Student: What is the target?

Tutor: It is 4a-hydroxytetrahydrobiopterin dehydratase from Paraperlucidibaca. The site is mostly helical, including the stretches from Gly29 to Asn41 and Arg72 to Trp84. All structures and outcomes here are computed, not measured.

Student: The target sequence is: MNTLWPQWQTRDDGLHIAMGFANFDAVQGFVTELMAWAQRNDHHPEVSFGYAQATVRWFSHDAGAITERDQRAARATQQLMTTWGATVS

The starting binder, a nanobody numbered sequentially along its chain, is: QVQLVESGGGLVQVGGSLRLSCVVSGSIGDVYVMGWYRQAPGKRREMVADILDAELINYAGSVKGRFTISRDNAKKTSYLQMNNVKPEDTGVYYCRLSDRGIYWGQGTQVTVSS

Predicted complex (target, then binder):
Amino acid sequence: MNTLWPQWQTRDDGLHIAMGFANFDAVQGFVTELMAWAQRNDHHPEVSFGYAQATVRWFSHDAGAITERDQRAARATQQLMTTWGATVS
Amino acid sequence: QVQLVESGGGLVQVGGSLRLSCVVSGSIGDVYVMGWYRQAPGKRREMVADILDAELINYAGSVKGRFTISRDNAKKTSYLQMNNVKPEDTGVYYCRLSDRGIYWGQGTQVTVSS
């Protein structure tokens, strides 16, 4: 899917999304693949996660704004959320 | 049960081309990540390319511009087109799938000869 889900929240400090998972194995899979994607693309998110939930924020600090890099990263985040069975909060 | 079957490996001359295929059998979702990794003897398995969708593709720096990953979602198949191959491309190429888990194929040998 190339379109960002309506659950993404645009704030002054970036694009935000919160999600839940069935178990921690899914959280670990999602976070691990998201970090790998971030490293491959040299664009890194703020990530918070617990036993069955996570939040992700994308922001371009060098531009001081949300940029196309953040939008592309958000699309990648959505694909990985679906791949690991996340449910938007 | 999910299985990944690679094909298309073999011997190829330096500067030549080879196309690898990976077919997924079994039940998987509509959204999944496919990738290609390779391993030369004595080295770690390294990412070559992955594809989240047609707009979200990554390549290792060493293959960018020479290799192309693609996939056919209807056939649940990933392709790796290897052009202008070099001796350092020699290794075992593994297909990888992420879909509520991580799955690997058994690998296919690619040997680049002078």

The first step puts phenylalanine in place of Leu52, alanine in place of Asn58 and tyrosine in place of Arg100. What happens?

Tutor: It ranks far lower than the template, our best design so far. Originally, in CDR2, Leu52 packs against target Trp37, Ala76 and Leu80, while Asn58 touches target Arg40 and hydrogen-bonds to Asn41. In CDR3, Arg100 bonds backbone to backbone with target Thr83. The variant has no reliable pose, and no single change can be blamed.

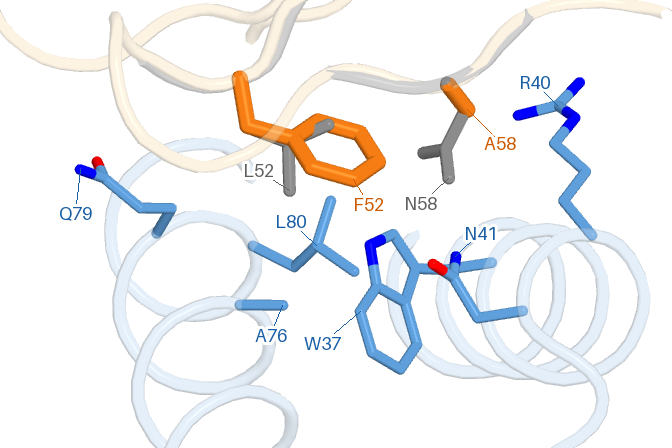
Phe52 and Ala58 laid onto the earlier pose near target Trp37, Asn41 and Leu80, with old side chains gray, new ones orange and target residues blue. Throughout, dashed lines are the polar contacts of just the one model drawn; some don't hold up in repeat predictions, and the text doesn't count them.

Student: What about phenylalanine in place of Leu56 in CDR2?

Tutor: Predicted binding is greatly reduced. Leucine rests on target Arg72 and Ala76, whereas the ring yields no dependable pose, perhaps being too bulky in this setting.

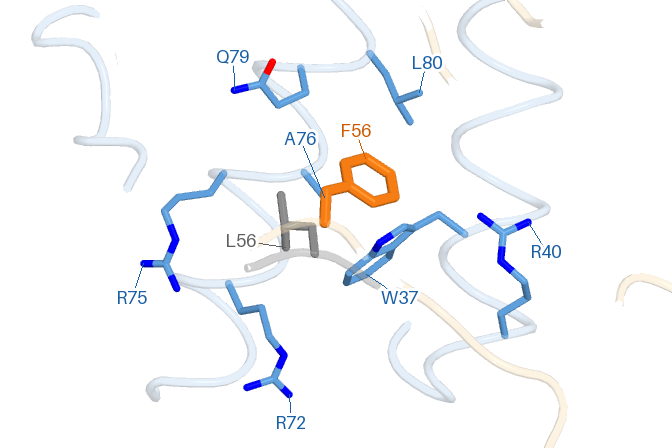
Phenylalanine replacing Leu56, with target Trp37, Arg72 and Ala76.

Student: And isoleucine in place of Val33 in CDR1?

Tutor: Predicted binding is essentially unchanged. Valine grazes target Leu80 and Thr83, and the longer isoleucine packs against them. However, binder Leu52 leaves Leu80, so the gain may be offset.

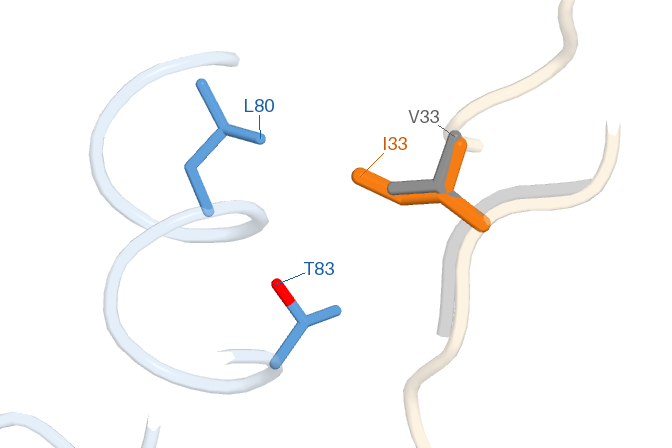
Isoleucine replacing Val33, with target Leu80 and Thr83.

Student: Histidine in place of Gly101 in CDR3?

Tutor: That is predicted to be harmless. Both residues only brush target Trp84. Binder Arg100 gains packing on target Trp84 and Gly85, without evident benefit.

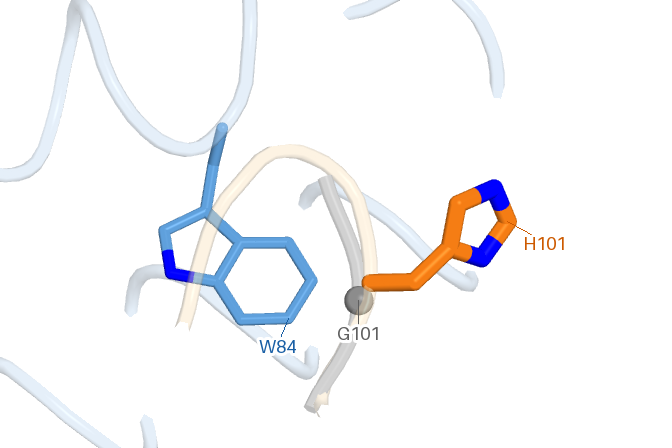
Histidine replacing Gly101, with target Trp84.

Student: How about glutamine in place of Leu52, proline in place of Glu55 and tryptophan in place of Arg100?

Tutor: The variant is far inferior by the score and has no trustworthy pose. Glutamine brings polarity to leucine's hydrophobic contact, proline constrains CDR2 where Glu55 skims target Asn2 and Arg72, and tryptophan adds bulk near target Thr83. Any could be responsible.

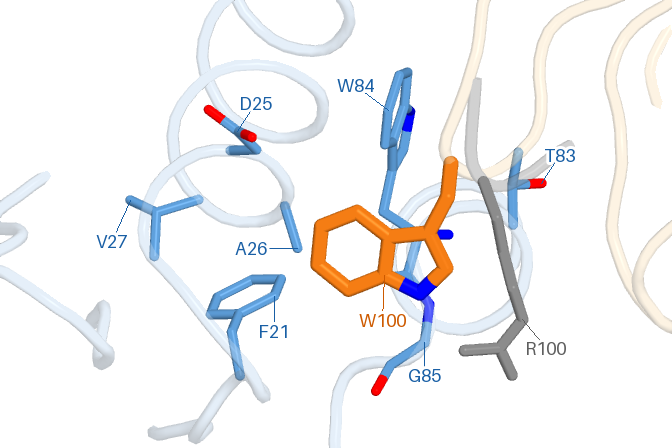
Tryptophan replacing Arg100, laid onto the earlier pose near target Thr83, Trp84 and Gly85.

Student: Histidine in place of Ile57 in CDR2?

Tutor: It is a much poorer predicted binder. Either residue hardly reaches target Arg72, but target Arg40 loses its hydrogen bond with binder framework Tyr37 and its salt bridge with binder Asp50. The effect may be indirect, through the loop's shape.

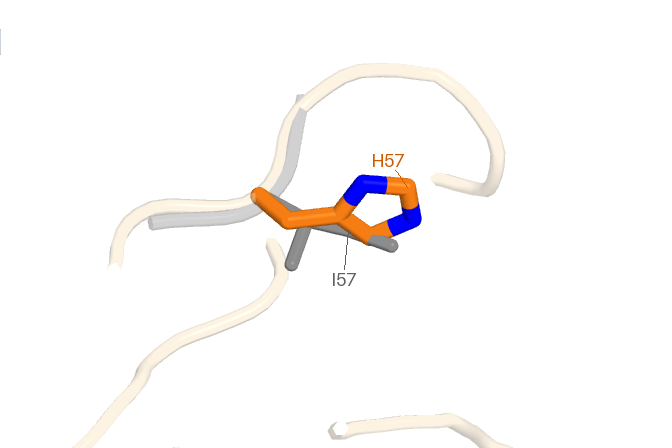
Histidine replacing Ile57, with no target residue close enough to draw.

Student: Serine in place of Val31 in CDR1?

Tutor: It ranks about level with the template. Valine packs on target Gln79 and Thr82. Serine keeps the Thr82 contact and makes backbone hydrogen bonds to Gln79 and Thr83, but binder Asp53 loses its bond to Gln79, apparently an even trade.

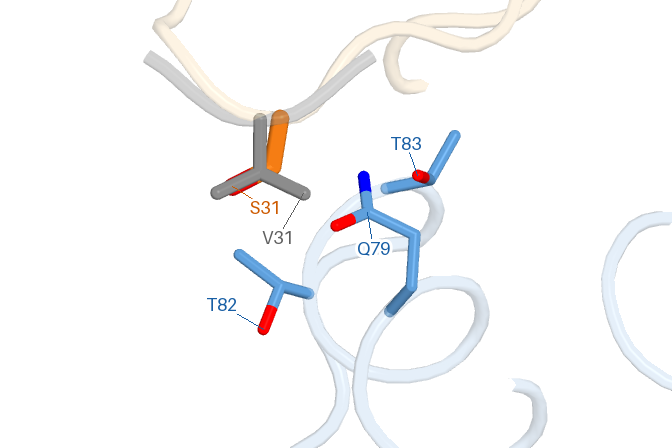
Serine replacing Val31, with target Gln79, Thr82 and Thr83.

Student: Phenylalanine in place of Asn58?

Tutor: This is predicted to be very harmful, and no convincing pose emerges. A ring cannot reproduce the amide's hydrogen bond to target Asn41, and it may crowd target Arg40.

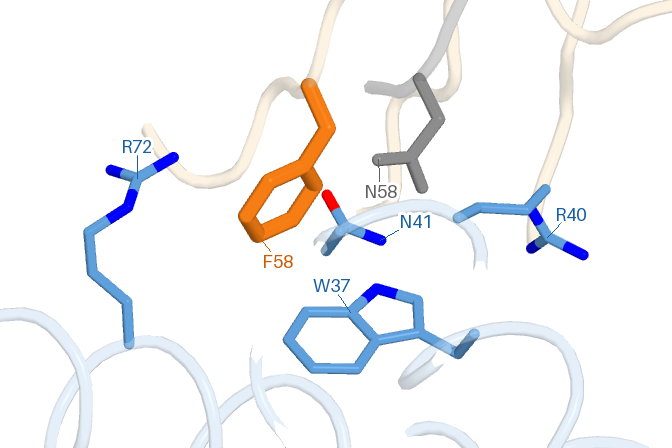
Phenylalanine replacing Asn58, with target Arg40 and Asn41.

Student: Leucine in place of Asp99 in CDR3?

Tutor: Predicted binding is improved, and this becomes the template. The contacts don't explain why, since both residues merely graze target Thr83. Binder Val31 even loses packing on target Gln79, and binder Tyr37 and Asp50 lose their bonds to target Arg40. Losing those bonds therefore seems insufficient to explain the His57 result.

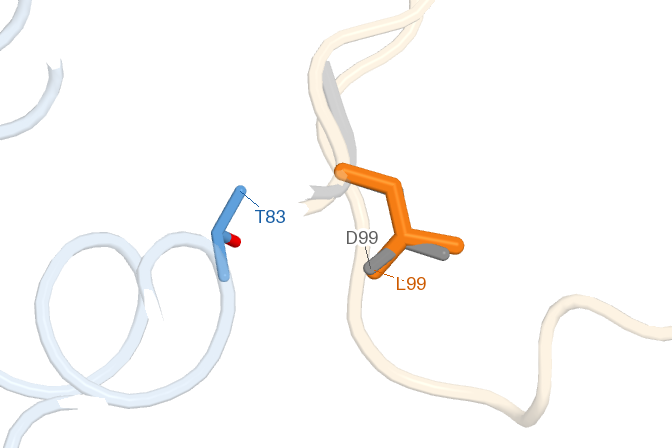
Leucine replacing Asp99, with target Thr83.

Student: Phenylalanine in place of Gly101?

Tutor: It ranks lower. Like glycine, the ring scarcely meets target Trp84, so the contacts offer no explanation. With histidine tolerated earlier, losing glycine is unlikely to be the whole cause.

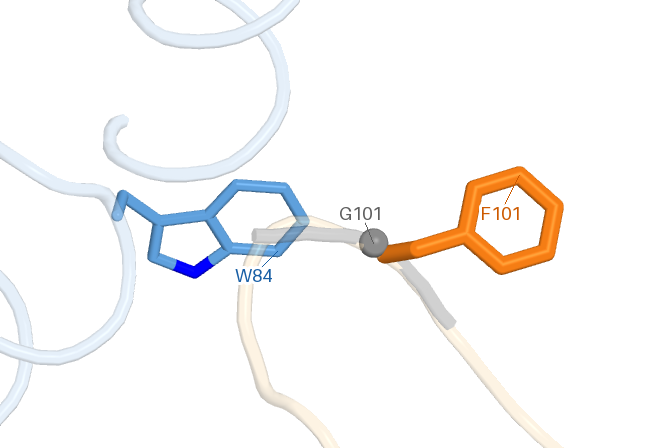
Phenylalanine replacing Gly101, with target Trp84.

Student: Phenylalanine in place of Ile102 in CDR3?

Tutor: That is superior by the score and is carried forward. Isoleucine packs on target Trp84, while phenylalanine reaches both Trp84 and target Glu33. The broad ring plausibly covers this surface better, although binder Leu52 loses a contact with target Gln79.

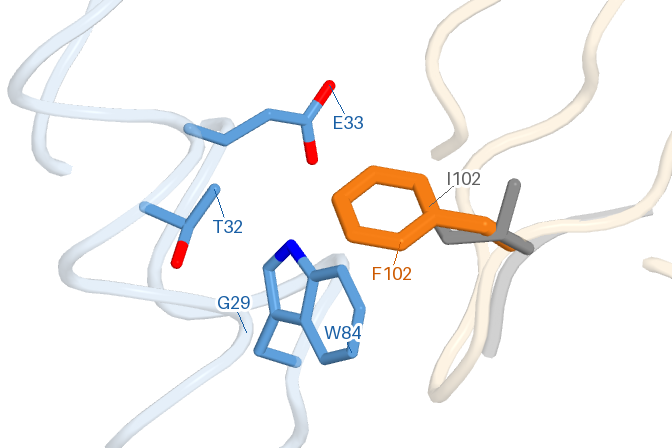
Phenylalanine replacing Ile102, with target Glu33 and Trp84.

Student: What if we combine isoleucine in place of Val33, phenylalanine in place of Leu56 and histidine in place of Gly101?

Tutor: The combination ranks far lower. Ile33 and His101 remain peripheral. Phe56 leaves target Arg72 and packs on Trp37, Ala76 and Leu80, the very patch that binder Leu52 gives up as it shifts to Gln79. Binder Asp50 also sits near the like-charged target Glu33. Displacement and repulsion may both contribute, but no one change is singled out.

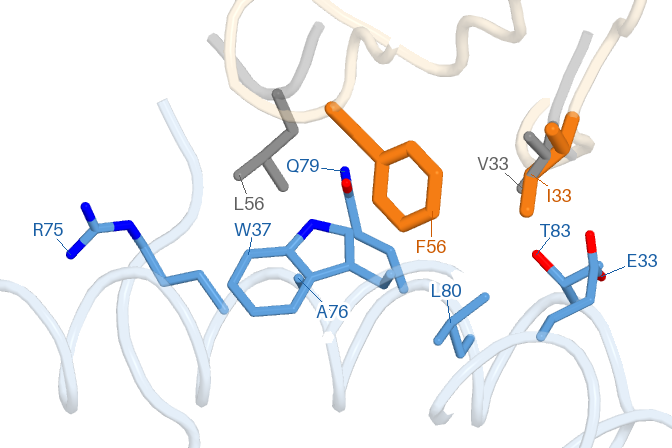
Phe56 and Ile33 replacing leucine and valine, with target Glu33, Trp37, Ala76 and Leu80.

Student: And isoleucine in place of Val33 alone, on this template?

Tutor: Predicted binding is reduced. Isoleucine again turns glancing contacts with target Leu80 and Thr83 into packing, and binder Leu52 gains a backbone hydrogen bond to target Gln79. Those gains don't account for the decline.

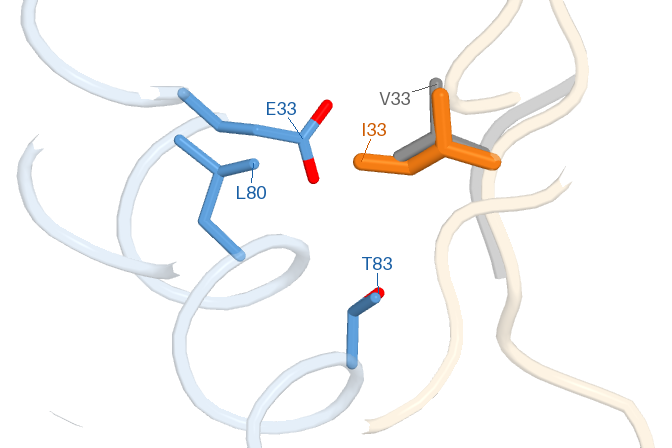
Isoleucine replacing Val33, with target Glu33, Leu80 and Thr83.

Student: Phenylalanine in place of Leu56 alone?

Tutor: Here it is predicted to be harmless, though it isn't kept. The ring retains target Arg72 and Ala76 and adds Trp37 and Arg75. Binder Glu55 gains a salt bridge to Arg75, while Leu52 loses Ala76. The same change ranks far lower on the starting design, so its effect seems to depend on the surrounding sequence.

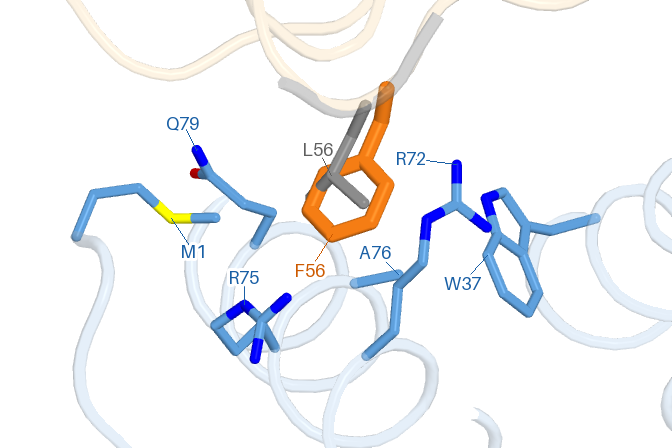
Phenylalanine replacing Leu56, with target Trp37, Arg72, Arg75 and Ala76.

Student: Isoleucine in place of Asp50 in CDR2?

Tutor: That gives a far poorer predicted binder, with no credible pose. Aspartate can form a salt bridge with target Arg40, and isoleucine cannot. The bridge comes and goes between models, so the trouble may be a greasy side chain beside that charge more than the lost bond.

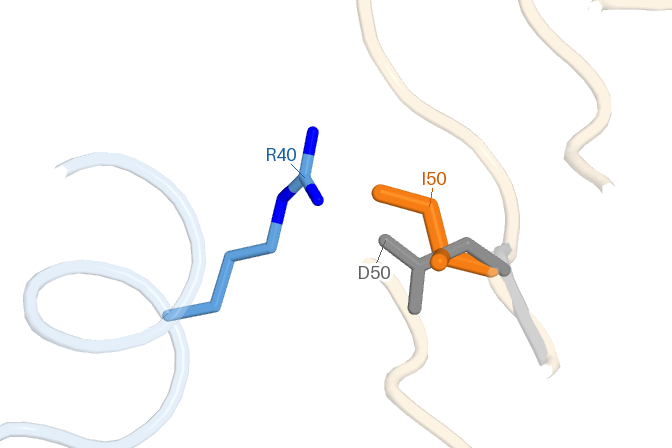
Isoleucine replacing Asp50, laid onto the earlier pose near target Arg40.

Student: What about asparagine in place of Tyr32, with phenylalanine in place of both Leu52 and Leu56?

Tutor: Predicted binding is improved, and all three changes are kept. In CDR1, Asn32 just brushes target Thr83, as tyrosine does. Phe52 holds target Trp37 and Leu80, exchanging Ala76 for Gln79. Phe56 extends from target Arg72 and Ala76 onto Trp37, Arg75 and Gln79. Binder Val31 regains Gln79, and Glu55 bridges to Arg75. The rings may share the helical surface well, but the credit belongs to the set.

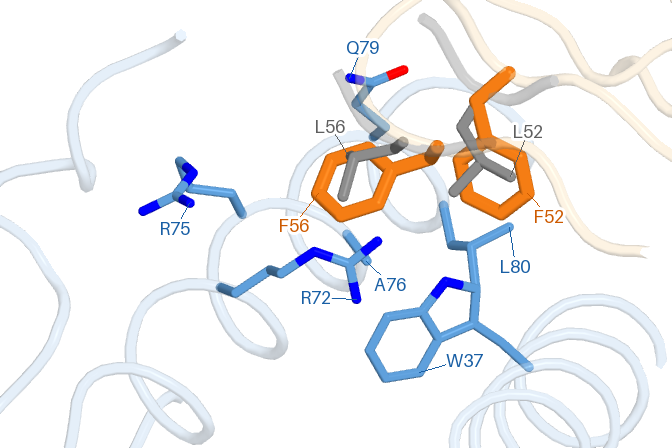
Phenylalanines replacing Leu52 and Leu56, with target Trp37, Arg75, Ala76, Gln79 and Leu80.

Student: Which design is best overall?

Tutor: This last one, carrying Asn32, Phe52, Phe56, Leu99 and Phe102. It ranks far higher than the start and has a confidently predicted interface. Its sequence is: QVQLVESGGGLVQVGGSLRLSCVVSGSIGDVNVMGWYRQAPGKRREMVADIFDAEFINYAGSVKGRFTISRDNAKKTSYLQMNNVKPEDTGVYYCRLSLRGFYWGQGTQVTVSS

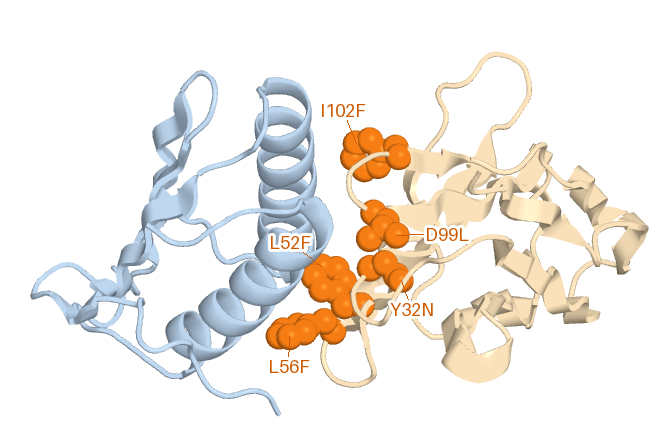
The whole final complex, with the target pale blue, the binder pale orange and side chains differing from the start as orange spheres.

Student: So what does this target want from a binder?

Tutor: The predictions favor hydrophobic cover on its helices: a ring at binder position 102 against target Trp84 and Glu33, and rings at 52 and 56 over target Trp37, Ala76, Gln79 and Leu80, a pair favored in the company of Asn32. Leucine is preferred to aspartate at 99, for unclear reasons.

Polar partners surround that packing. Binder Asn58 bonds to target Asn41, Asp53 to Gln79, Glu55 to Arg75, and both Arg96 and Ser98 to Glu33, while the backbone of Arg100 pairs with Thr83. Several of these are never changed alone, so their importance is inferred.

The predictions disfavor replacing Asp50 or Asn58 with hydrophobic residues beside target Arg40, along with histidine at 57 and phenylalanine at 101. Isoleucine at 33 adds contact without predicted benefit, and a ring at 56 is best avoided where it pushes residue 52 off its patch.